# Redesigning a nanobody against a gammaproteobacterial toxin

The target is a toxin from Gammaproteobacteria: MYKLSNKAAEDFGGIYEYTFLNFGEQQADRYVEEMEASLNTLSGSPMIGRECSEIGPGIRRHDHHKHAFFYRIREQDIFILRILHQQMDPLLHLM

The starting binder is a 119-residue nanobody: QVQLQESGGGLVQAGGSLRLSCAASGYTDNIYIMAWYRQAPGKEREFVAAIRLGGITRYADSVKGRFTISRDNAKNTVYLQMNSLKPEDTAVYYCAASSSISYRSIDYWGQGTQVTVSS

Computed backbone of the complex, before any changes:
Amino acid sequence: MYKLSNKAAEDFGGIYEYTFLNFGEQQADRYVEEMEASLNTLSGSPMIGRECSEIGPGIRRHDHHKHAFFYRIREQDIFILRILHQQMDPLLHLM
Amino acid sequence: QVQLQESGGGLVQAGGSLRLSCAASGYTDNIYIMAWYRQAPGKEREFVAAIRLGGITRYADSVKGRFTISRDNAKNTVYLQMNSLKPEDTAVYYCAASSSISYRSIDYWGQGTQVTVSS
């Protein structure tokens, strides 16, 4: 099970809107389905993301296409902190 | 876990308007999509409109330009403004919600509210 933080939900909304406006509804929906599949895989095997001690304790990163999920493992779920483009500096955007 | 309660249905003349409401209660923190579906007697339930967290909306072709979905995040309530109603809009309207970021599945359904459009 995954849960989005408020910031991650905003990140997702922006990614969907950008994809929708630039590439159309079908492409946006397909990318969302791929992102959810990646999130479900991550929920089942939370240790596959790499530790990002440079950002903070307990923070892990998992990449999917052009975006990275930054998350913490919690007792009942994974908690998605941010969904950032792979070229963004996570230290500038996670602070 | 999540309960959905529709209201605002009723009888209206063709060309008229009606506003449906759906209040979500319970553990709503991970509801990412809210939507309206409808089912006419003897027909399959069909998609009407949806709104994602972040405000992006989607409409069935049959209702575009006539129906508007909106959401009040503070109240966990979604609305369907239905204008220029036609007899073919007659159906039970269901509120729906998903904890998924995609439209892959609907996790929660309301009990439905009847909308009847007379000619």
């Amino acid at each position: 099970m995954y849960k989005l933080s408020n910031k991650a939900a905003e990140d997702f909304g922006g990614i969907y809107e950008y994809t929708f406006l630039n590439f159309g509804e079908q492409q946006a929906d397909r990318y969302v389905e791929e992102m959810e599949a990646s999130l479900n895989t991550l929920s089942g095997s939370p240790m596959i993301g790499r530790e990002c001690s440079e950002i903070g304790p307990g923070i892990r990163r998992h990449d999917h296409h052009k975006h990275a999920f930054f998350y913490r493992i919690r007792e009942q779920d994974i908690f998605i902190l941010r969904i950032l483009h792979q070229q963004m500096d996570p230290l500038l955007h996670l602070m | 876990q999540v309960q959905l309660q529709e209201s605002g249905g009723g009888l209206v003349q063709a060309g008229g308007s009606l506003r449906l409401s759906c209040a979500a209660s319970g553990y709503t923190d991970n509801i990412y999509i809210m939507a309206w579906y409808r089912q006419a007697p003897g027909k399959e339930r069909e998609f009407v409109a949806a709104i994602r967290l972040g405000g992006i909306t989607r409409y069935a072709d049959s209702v575009k330009g006539r129906f508007t979905i909106s959401r009040d995040n503070a109240k966990n309530t979604v609305y369907l403004q239905m204008n220029s109603l036609k007899p073919e809009d007659t159906a039970v309207y269901y509120c729906a919600a998903s904890s998924s970021i995609s439209y892959r599945s609907i996790d929660y359904w309301g009990q439905g509210t009847q909308v009847t459009v007379s000619s």

The site combines the target's N-terminal strand with a helical face bearing aromatic F12 and Y16 and acidic E25, D29 and E36. The nanobody's CDR1 loop meets the strand, CDR2 lies against the helices, and CDR3 touches both. Numbering is sequential along each chain and follows no antibody scheme.

All structures and outcomes here are computed predictions, not measurements. Each variant is built on, and compared with, the best design so far: the incumbent.

## Y103F

Suppose Y103F enters the binder. What happens to binding?

Prediction: It likely improves, and Y103F is carried forward.

Neither ring at this CDR3 position makes a lasting target contact. Neighboring binder S102 gains packing against target E36, so the effect of removing the hydroxyl may be indirect.

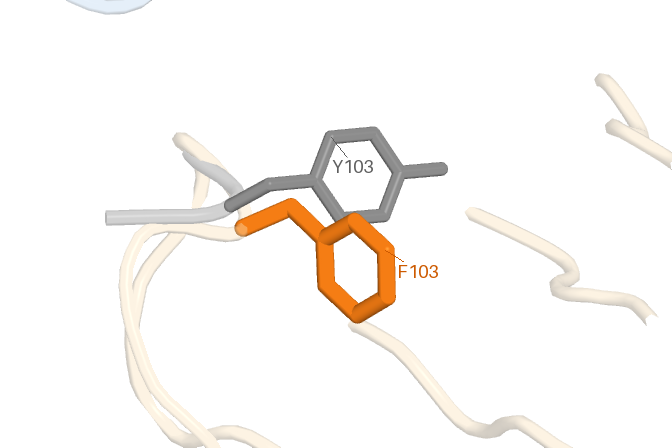
Y103F, with the old side chain gray and the new one orange; target residues, blue in other close-ups, are too distant to appear. These views use one predicted model apiece and draw its polar contacts as dashes; the text counts only contacts that most of the models share.

## L53F+R58I+R104Y

Is L53F+R58I+R104Y the better binder?

Prediction: No, it is predicted to be far worse.

The variant cannot be placed reliably on the target. In the incumbent, L53 rests against target A9 and F12, R58 forms salt bridges with target E25 and D29, and R104 grazes target E33. Losing the R58 charge is a plausible cause, though it is not isolated.

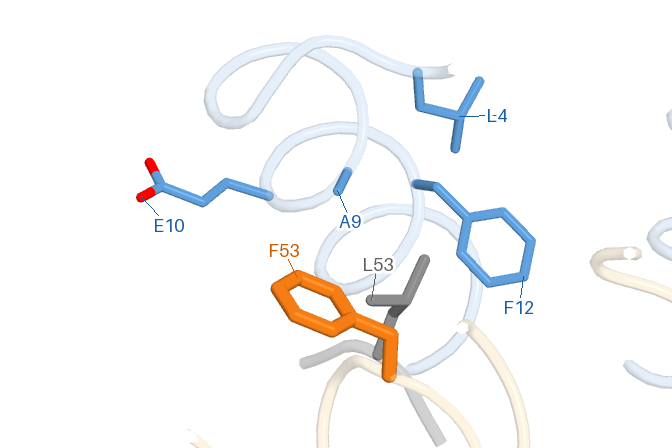
L53F beside target L4, A9, E10 and F12.

## R52L+I101V+R104S

Is binding preserved, improved or reduced following R52L+I101V+R104S?

Prediction: Preserved in the model, and the incumbent stays.

Binder L52 still meets target Y16 but loses the salt bridge to target D29. The smaller V101 keeps its backbone hydrogen bonds while losing target V32. Binder S104 gains a hydrogen bond to target E36, perhaps offsetting these losses.

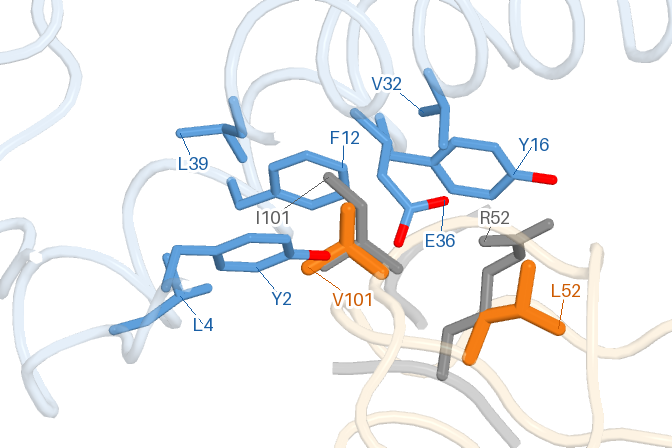
I101V and R52L among target residues including Y2, F12, Y16, V32 and E36.

## Y32N+R52W+S100G

Does Y32N+R52W+S100G bind more tightly or more loosely than the incumbent?

Prediction: Neither; it is expected to bind about as well, and is not kept.

Binder N32 loses tyrosine's hydrogen bond to the target L4 backbone, and positions 100 and 102 lose theirs to target E36. New nonpolar packing may compensate: W52 meets target F12, and I101 reaches target M35.

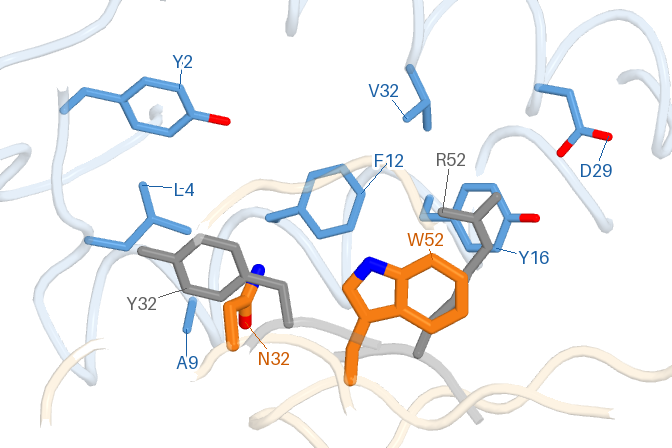
R52W and Y32N near target L4, A9, F12, Y16 and D29.

## D29E+Y32F+R58Y

If D29E+Y32F+R58Y goes into the binder, is the complex more or less stable?

Prediction: Far less stable, by computation.

No dependable binding geometry emerges. Binder D29 only brushes target K3 beforehand, but the other positions have more to lose. F32 lacks the hydroxyl that bonds to target L4, and Y58 cannot form salt bridges with target E25 and D29. Again, replacing R58 accompanies a large setback.

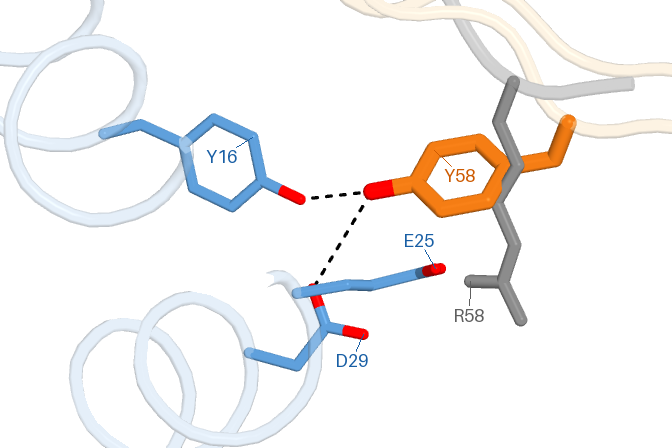
R58Y beside target Y16, E25 and D29.

## Y32N+L53Y+G54A

Suppose Y32N+L53Y+G54A is introduced. What happens to binding?

Prediction: It likely improves greatly, making this the incumbent.

Binder Y53 lies across target N6, A9 and E10, a partly polar patch that may suit tyrosine, whereas leucine meets A9 and F12. N32 retains packing against target L4, and A54 makes only light contact.

The changes spread further. Binder D29 gains a salt bridge to target R74, although it also nears acidic D77, and binder N30 hydrogen-bonds to target N6. Binder R52 lets go of target Y16 and D29. No single substitution can take the credit.

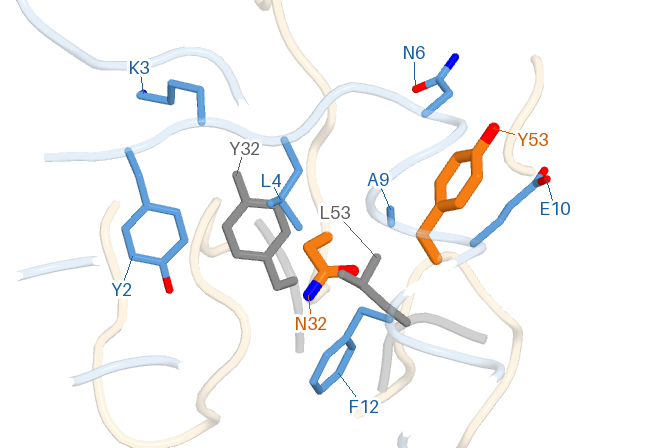
L53Y and Y32N with target residues including L4, N6, A9 and E10.

## N32W+R52Q+I56S

Is N32W+R52Q+I56S the better binder?

Prediction: No, it is predicted to be much worse.

The model finds no convincing placement. Tryptophan may crowd the spot where N32 meets target L4. Polar Q52 and S56 may also be poor replacements for side chains that cover target F12, G13 and Y16.

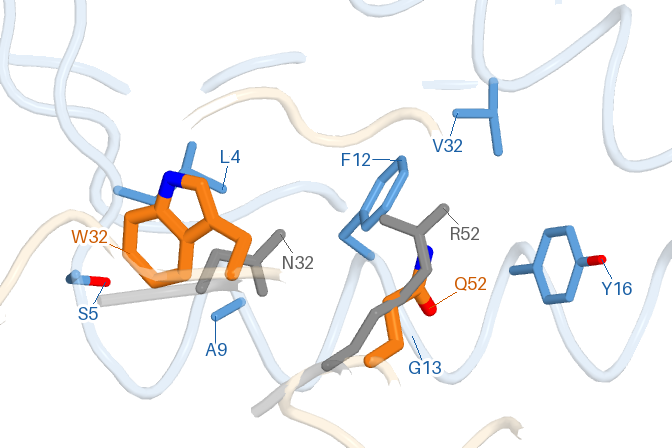
N32W and R52Q near target L4, A9, F12 and Y16.

## I56V

Is binding preserved, improved or reduced following I56V?

Prediction: Reduced in the model, so I56 stays.

Isoleucine at this CDR2 position spans target G13 and Y16, while valine, one carbon smaller, retains only Y16. Binder S100 also loses its hydrogen bond to target E36. This lone substitution suggests that the extra reach helps fill the space over the target's glycine.

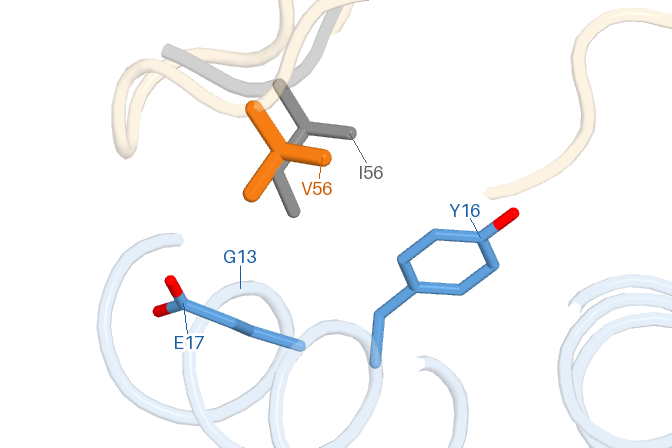
I56V beside target G13, Y16 and E17.

## A54L+S100G+I101L

Does A54L+S100G+I101L bind more tightly or more loosely than the incumbent?

Prediction: It is expected to bind much more loosely.

The new contacts are uncertain because the variant has no reliable pose. S100G is tolerated in an earlier combination, so suspicion falls on the leucines. L54 adds bulk beside target A9 and G13, while L101 changes the branching of a side chain fitted against target F12, V32, M35 and E36.

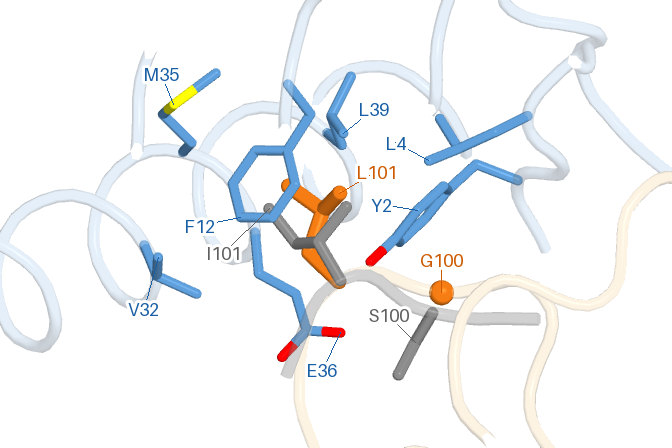
I101L and S100G near target Y2, F12, V32, M35 and E36.

## R52W+S99R+S100G

With R52W+S99R+S100G, is the complex more or less stable?

Prediction: About equally stable, by computation; the incumbent stays.

Binder W52 covers both target F12 and Y16, where arginine meets only F12. However, R99 puts a positive charge beside target K3, G100 gives up the hydrogen bond to target E36, and binder D29 loses its salt bridge to target R74. Gains and losses may cancel.

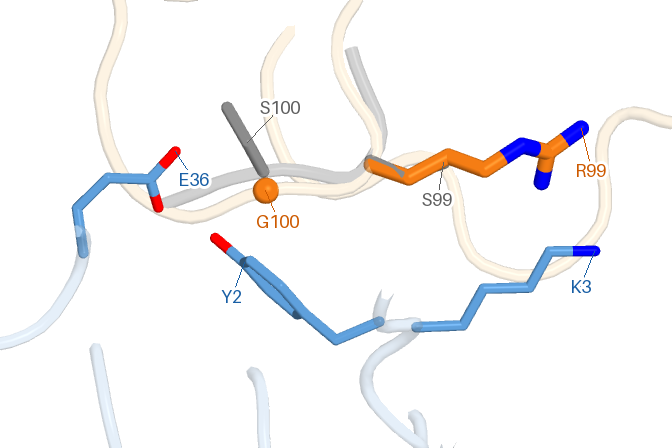
S99R and S100G beside target Y2, K3 and E36.

## R52W+S100G+Y108L

Suppose R52W+S100G+Y108L is introduced. What happens to binding?

Prediction: It likely improves, and all three substitutions carry forward.

Binder W52 again sets its broad ring against target F12 and Y16, and R58 gains packing against target E25, despite lost hydrogen bonds to target E36. L108 has no persistent contact, where tyrosine skims target K3. Compared with the preceding variant, either omitting S99R or adding Y108L could make the difference.

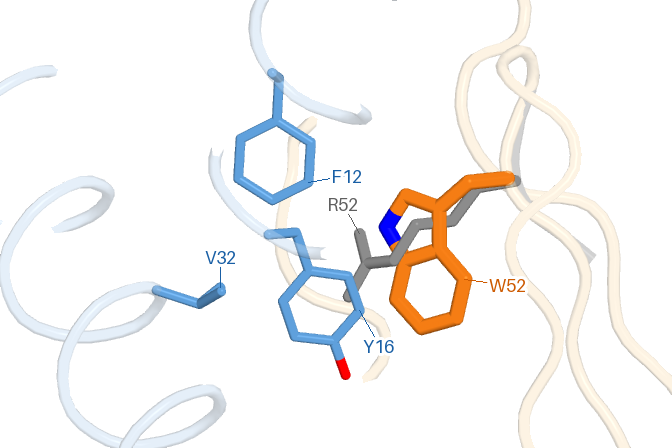
R52W beside target F12, Y16 and V32.

## Y53K+I101F+R104H

Is Y53K+I101F+R104H the better binder?

Prediction: No, it is predicted to be far worse.

No trustworthy complex emerges, and each substitution is suspect. Binder K53 removes the ring lying over target N6, A9 and E10. F101 may be too bulky for isoleucine's place among target F12, V32, M35 and L39. H104, mostly neutral, probably cannot sustain arginine's salt bridge to target E33.

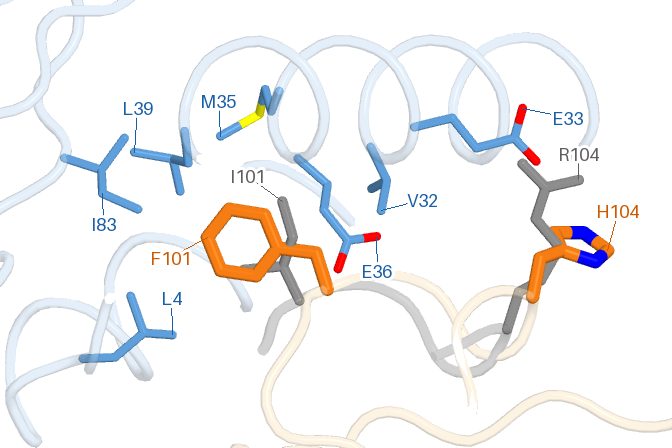
I101F and R104H near target V32, E33, M35, E36 and L39.

## N30L+S99Y+I106L

Is binding preserved, improved or reduced following N30L+S99Y+I106L?

Prediction: Improved in the model, and this becomes the incumbent.

Binder Y99 rests against target K3, which serine hardly reaches, without bringing arginine's like charge. Binder D29 also gains a salt bridge to that lysine. L30 trades a hydrogen bond to target N6 for glancing contacts, and position 106 stays off the interface. Better engagement of target K3 is a reasonable explanation, though no substitution is isolated.

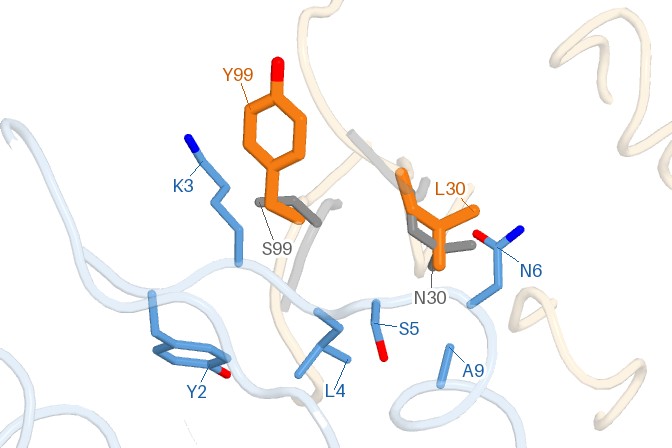
N30L and S99Y with target Y2, K3, L4, S5, N6 and A9.

## S102V

Does S102V bind more tightly or more loosely than the incumbent?

Prediction: Neither; expected binding is similar, and S102 stays.

Valine replaces serine's hydrogen bond to target E33 with packing and still meets target E36. Binder I101 loses contact with target L39, and R104 with target E33, at little apparent net cost.

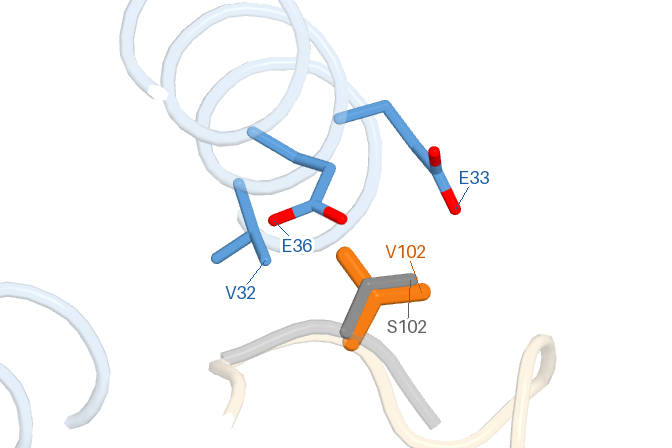
S102V beside target V32, E33 and E36.

## Y53F

If Y53F goes into the binder, is the complex more or less stable?

Prediction: About equally stable, by computation, so Y53 remains.

Phenylalanine covers the same target residues, N6, A9 and E10, suggesting that the ring matters more than the hydroxyl. This also makes L53F a less likely cause of the earlier L53F+R58I+R104Y setback, although the surrounding sequence differs.

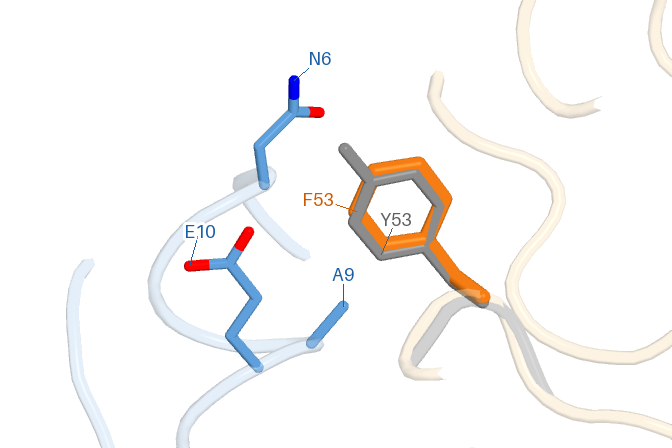
Y53F beside target N6, A9 and E10.

## N32P+S105E+D107T

Suppose N32P+S105E+D107T is introduced. What happens to binding?

Prediction: It probably weakens.

Binder P32 still meets target L4, and position 107 has no lasting contact either way. E105, however, replaces a neutral serine with a negative charge near target E33 and E36. Repulsion is a plausible cause, though proline may also constrain CDR1.

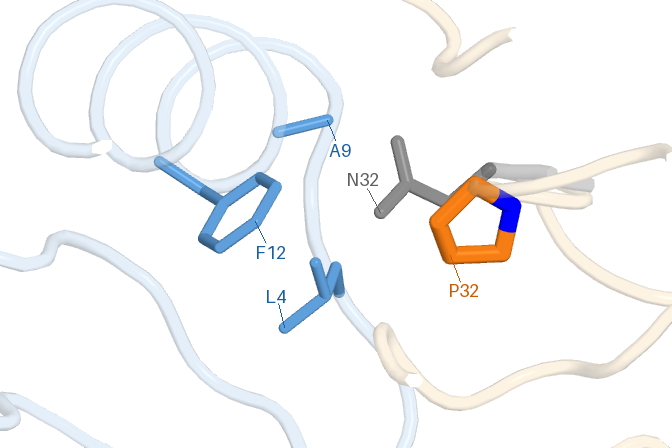
N32P beside target L4, A9 and F12.

## N32D+W52V+S102H

Is N32D+W52V+S102H the better binder?

Prediction: No, it is predicted to be much worse.

The nanobody adopts a different pose. Binder D32 leaves target L4 and lands near like-charged E17. V52 meets target E17 and L21 instead of F12 and Y16, and H102 moves to target L4, A9 and F12. Losing tryptophan's broad surface may contribute, but the rearrangement obscures individual effects.

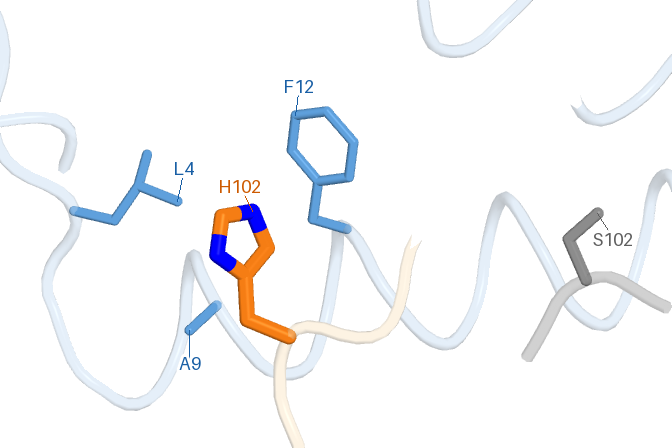
S102H with target L4, A9 and F12, with the incumbent superimposed on the variant's pose.

## D29R+Y99F+D107E

Is binding preserved, improved or reduced following D29R+Y99F+D107E?

Prediction: Reduced in the model, so the incumbent stands.

Reversing the charge at binder position 29 removes salt bridges to target K3 and R74 and puts arginine beside the lysine. This may outweigh its new hydrogen bond to the target Y2 backbone. Binder F99 also loses tyrosine's packing against target K3, while position 107 remains out of contact.

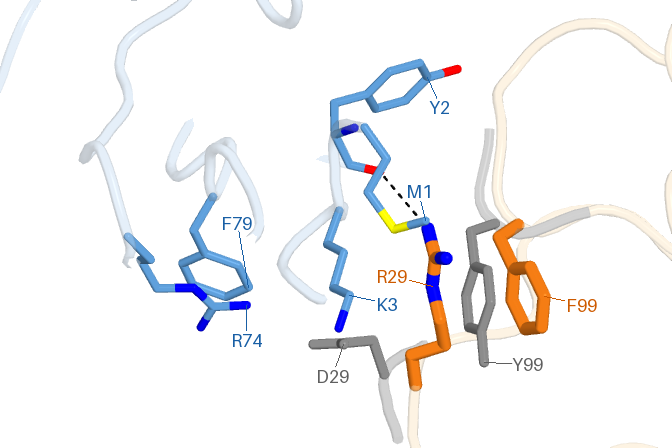
D29R and Y99F with target M1, Y2, K3, R74 and F79.

## The final design and what this target wants

The overall best design is: QVQLQESGGGLVQAGGSLRLSCAASGYTDLINIMAWYRQAPGKEREFVAAIWYAGITRYADSVKGRFTISRDNAKNTVYLQMNSLKPEDTAVYYCAASYGISFRSLDLWGQGTQVTVSS

It carries N30L+Y32N+R52W+L53Y+G54A+S99Y+S100G+Y103F+I106L+Y108L and is predicted to bind far better than the starting nanobody.

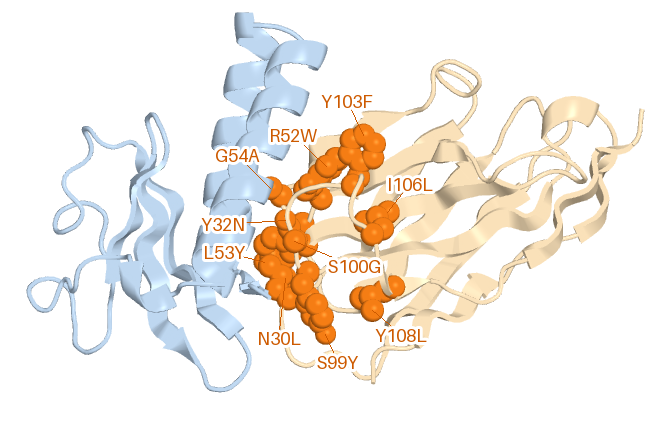
The final complex, with the target pale blue, the binder pale orange and side chains that differ from the start as orange spheres.

The predictions favor a nonpolar center with complementary charges at its edges. In CDR2, that means tryptophan at 52 against target F12 and Y16, tyrosine or phenylalanine at 53 over target N6, A9 and E10, and isoleucine rather than valine at 56. In CDR3, I101 bonds through its backbone to target Y2 and sits among target F12, V32, M35 and L39. Valine, also beta-branched, is tolerated there in one combination, whereas leucine and phenylalanine appear only in much poorer variants.

At the edges, the favored binder places R58 against target E25 and D29, its own D29 against target K3 and R74, and Y99 alongside target K3. Compact N32 suits the contact with target L4, and position 102 accepts serine or valine.

The predictions argue against removing the positive charge at binder position 58, adding much bulk at 32 or 54, placing an acid near target E33 and E36, or placing a base near target K3. These cautions come from combined substitutions, so they are less certain than the single-substitution lessons at 53, 56 and 102.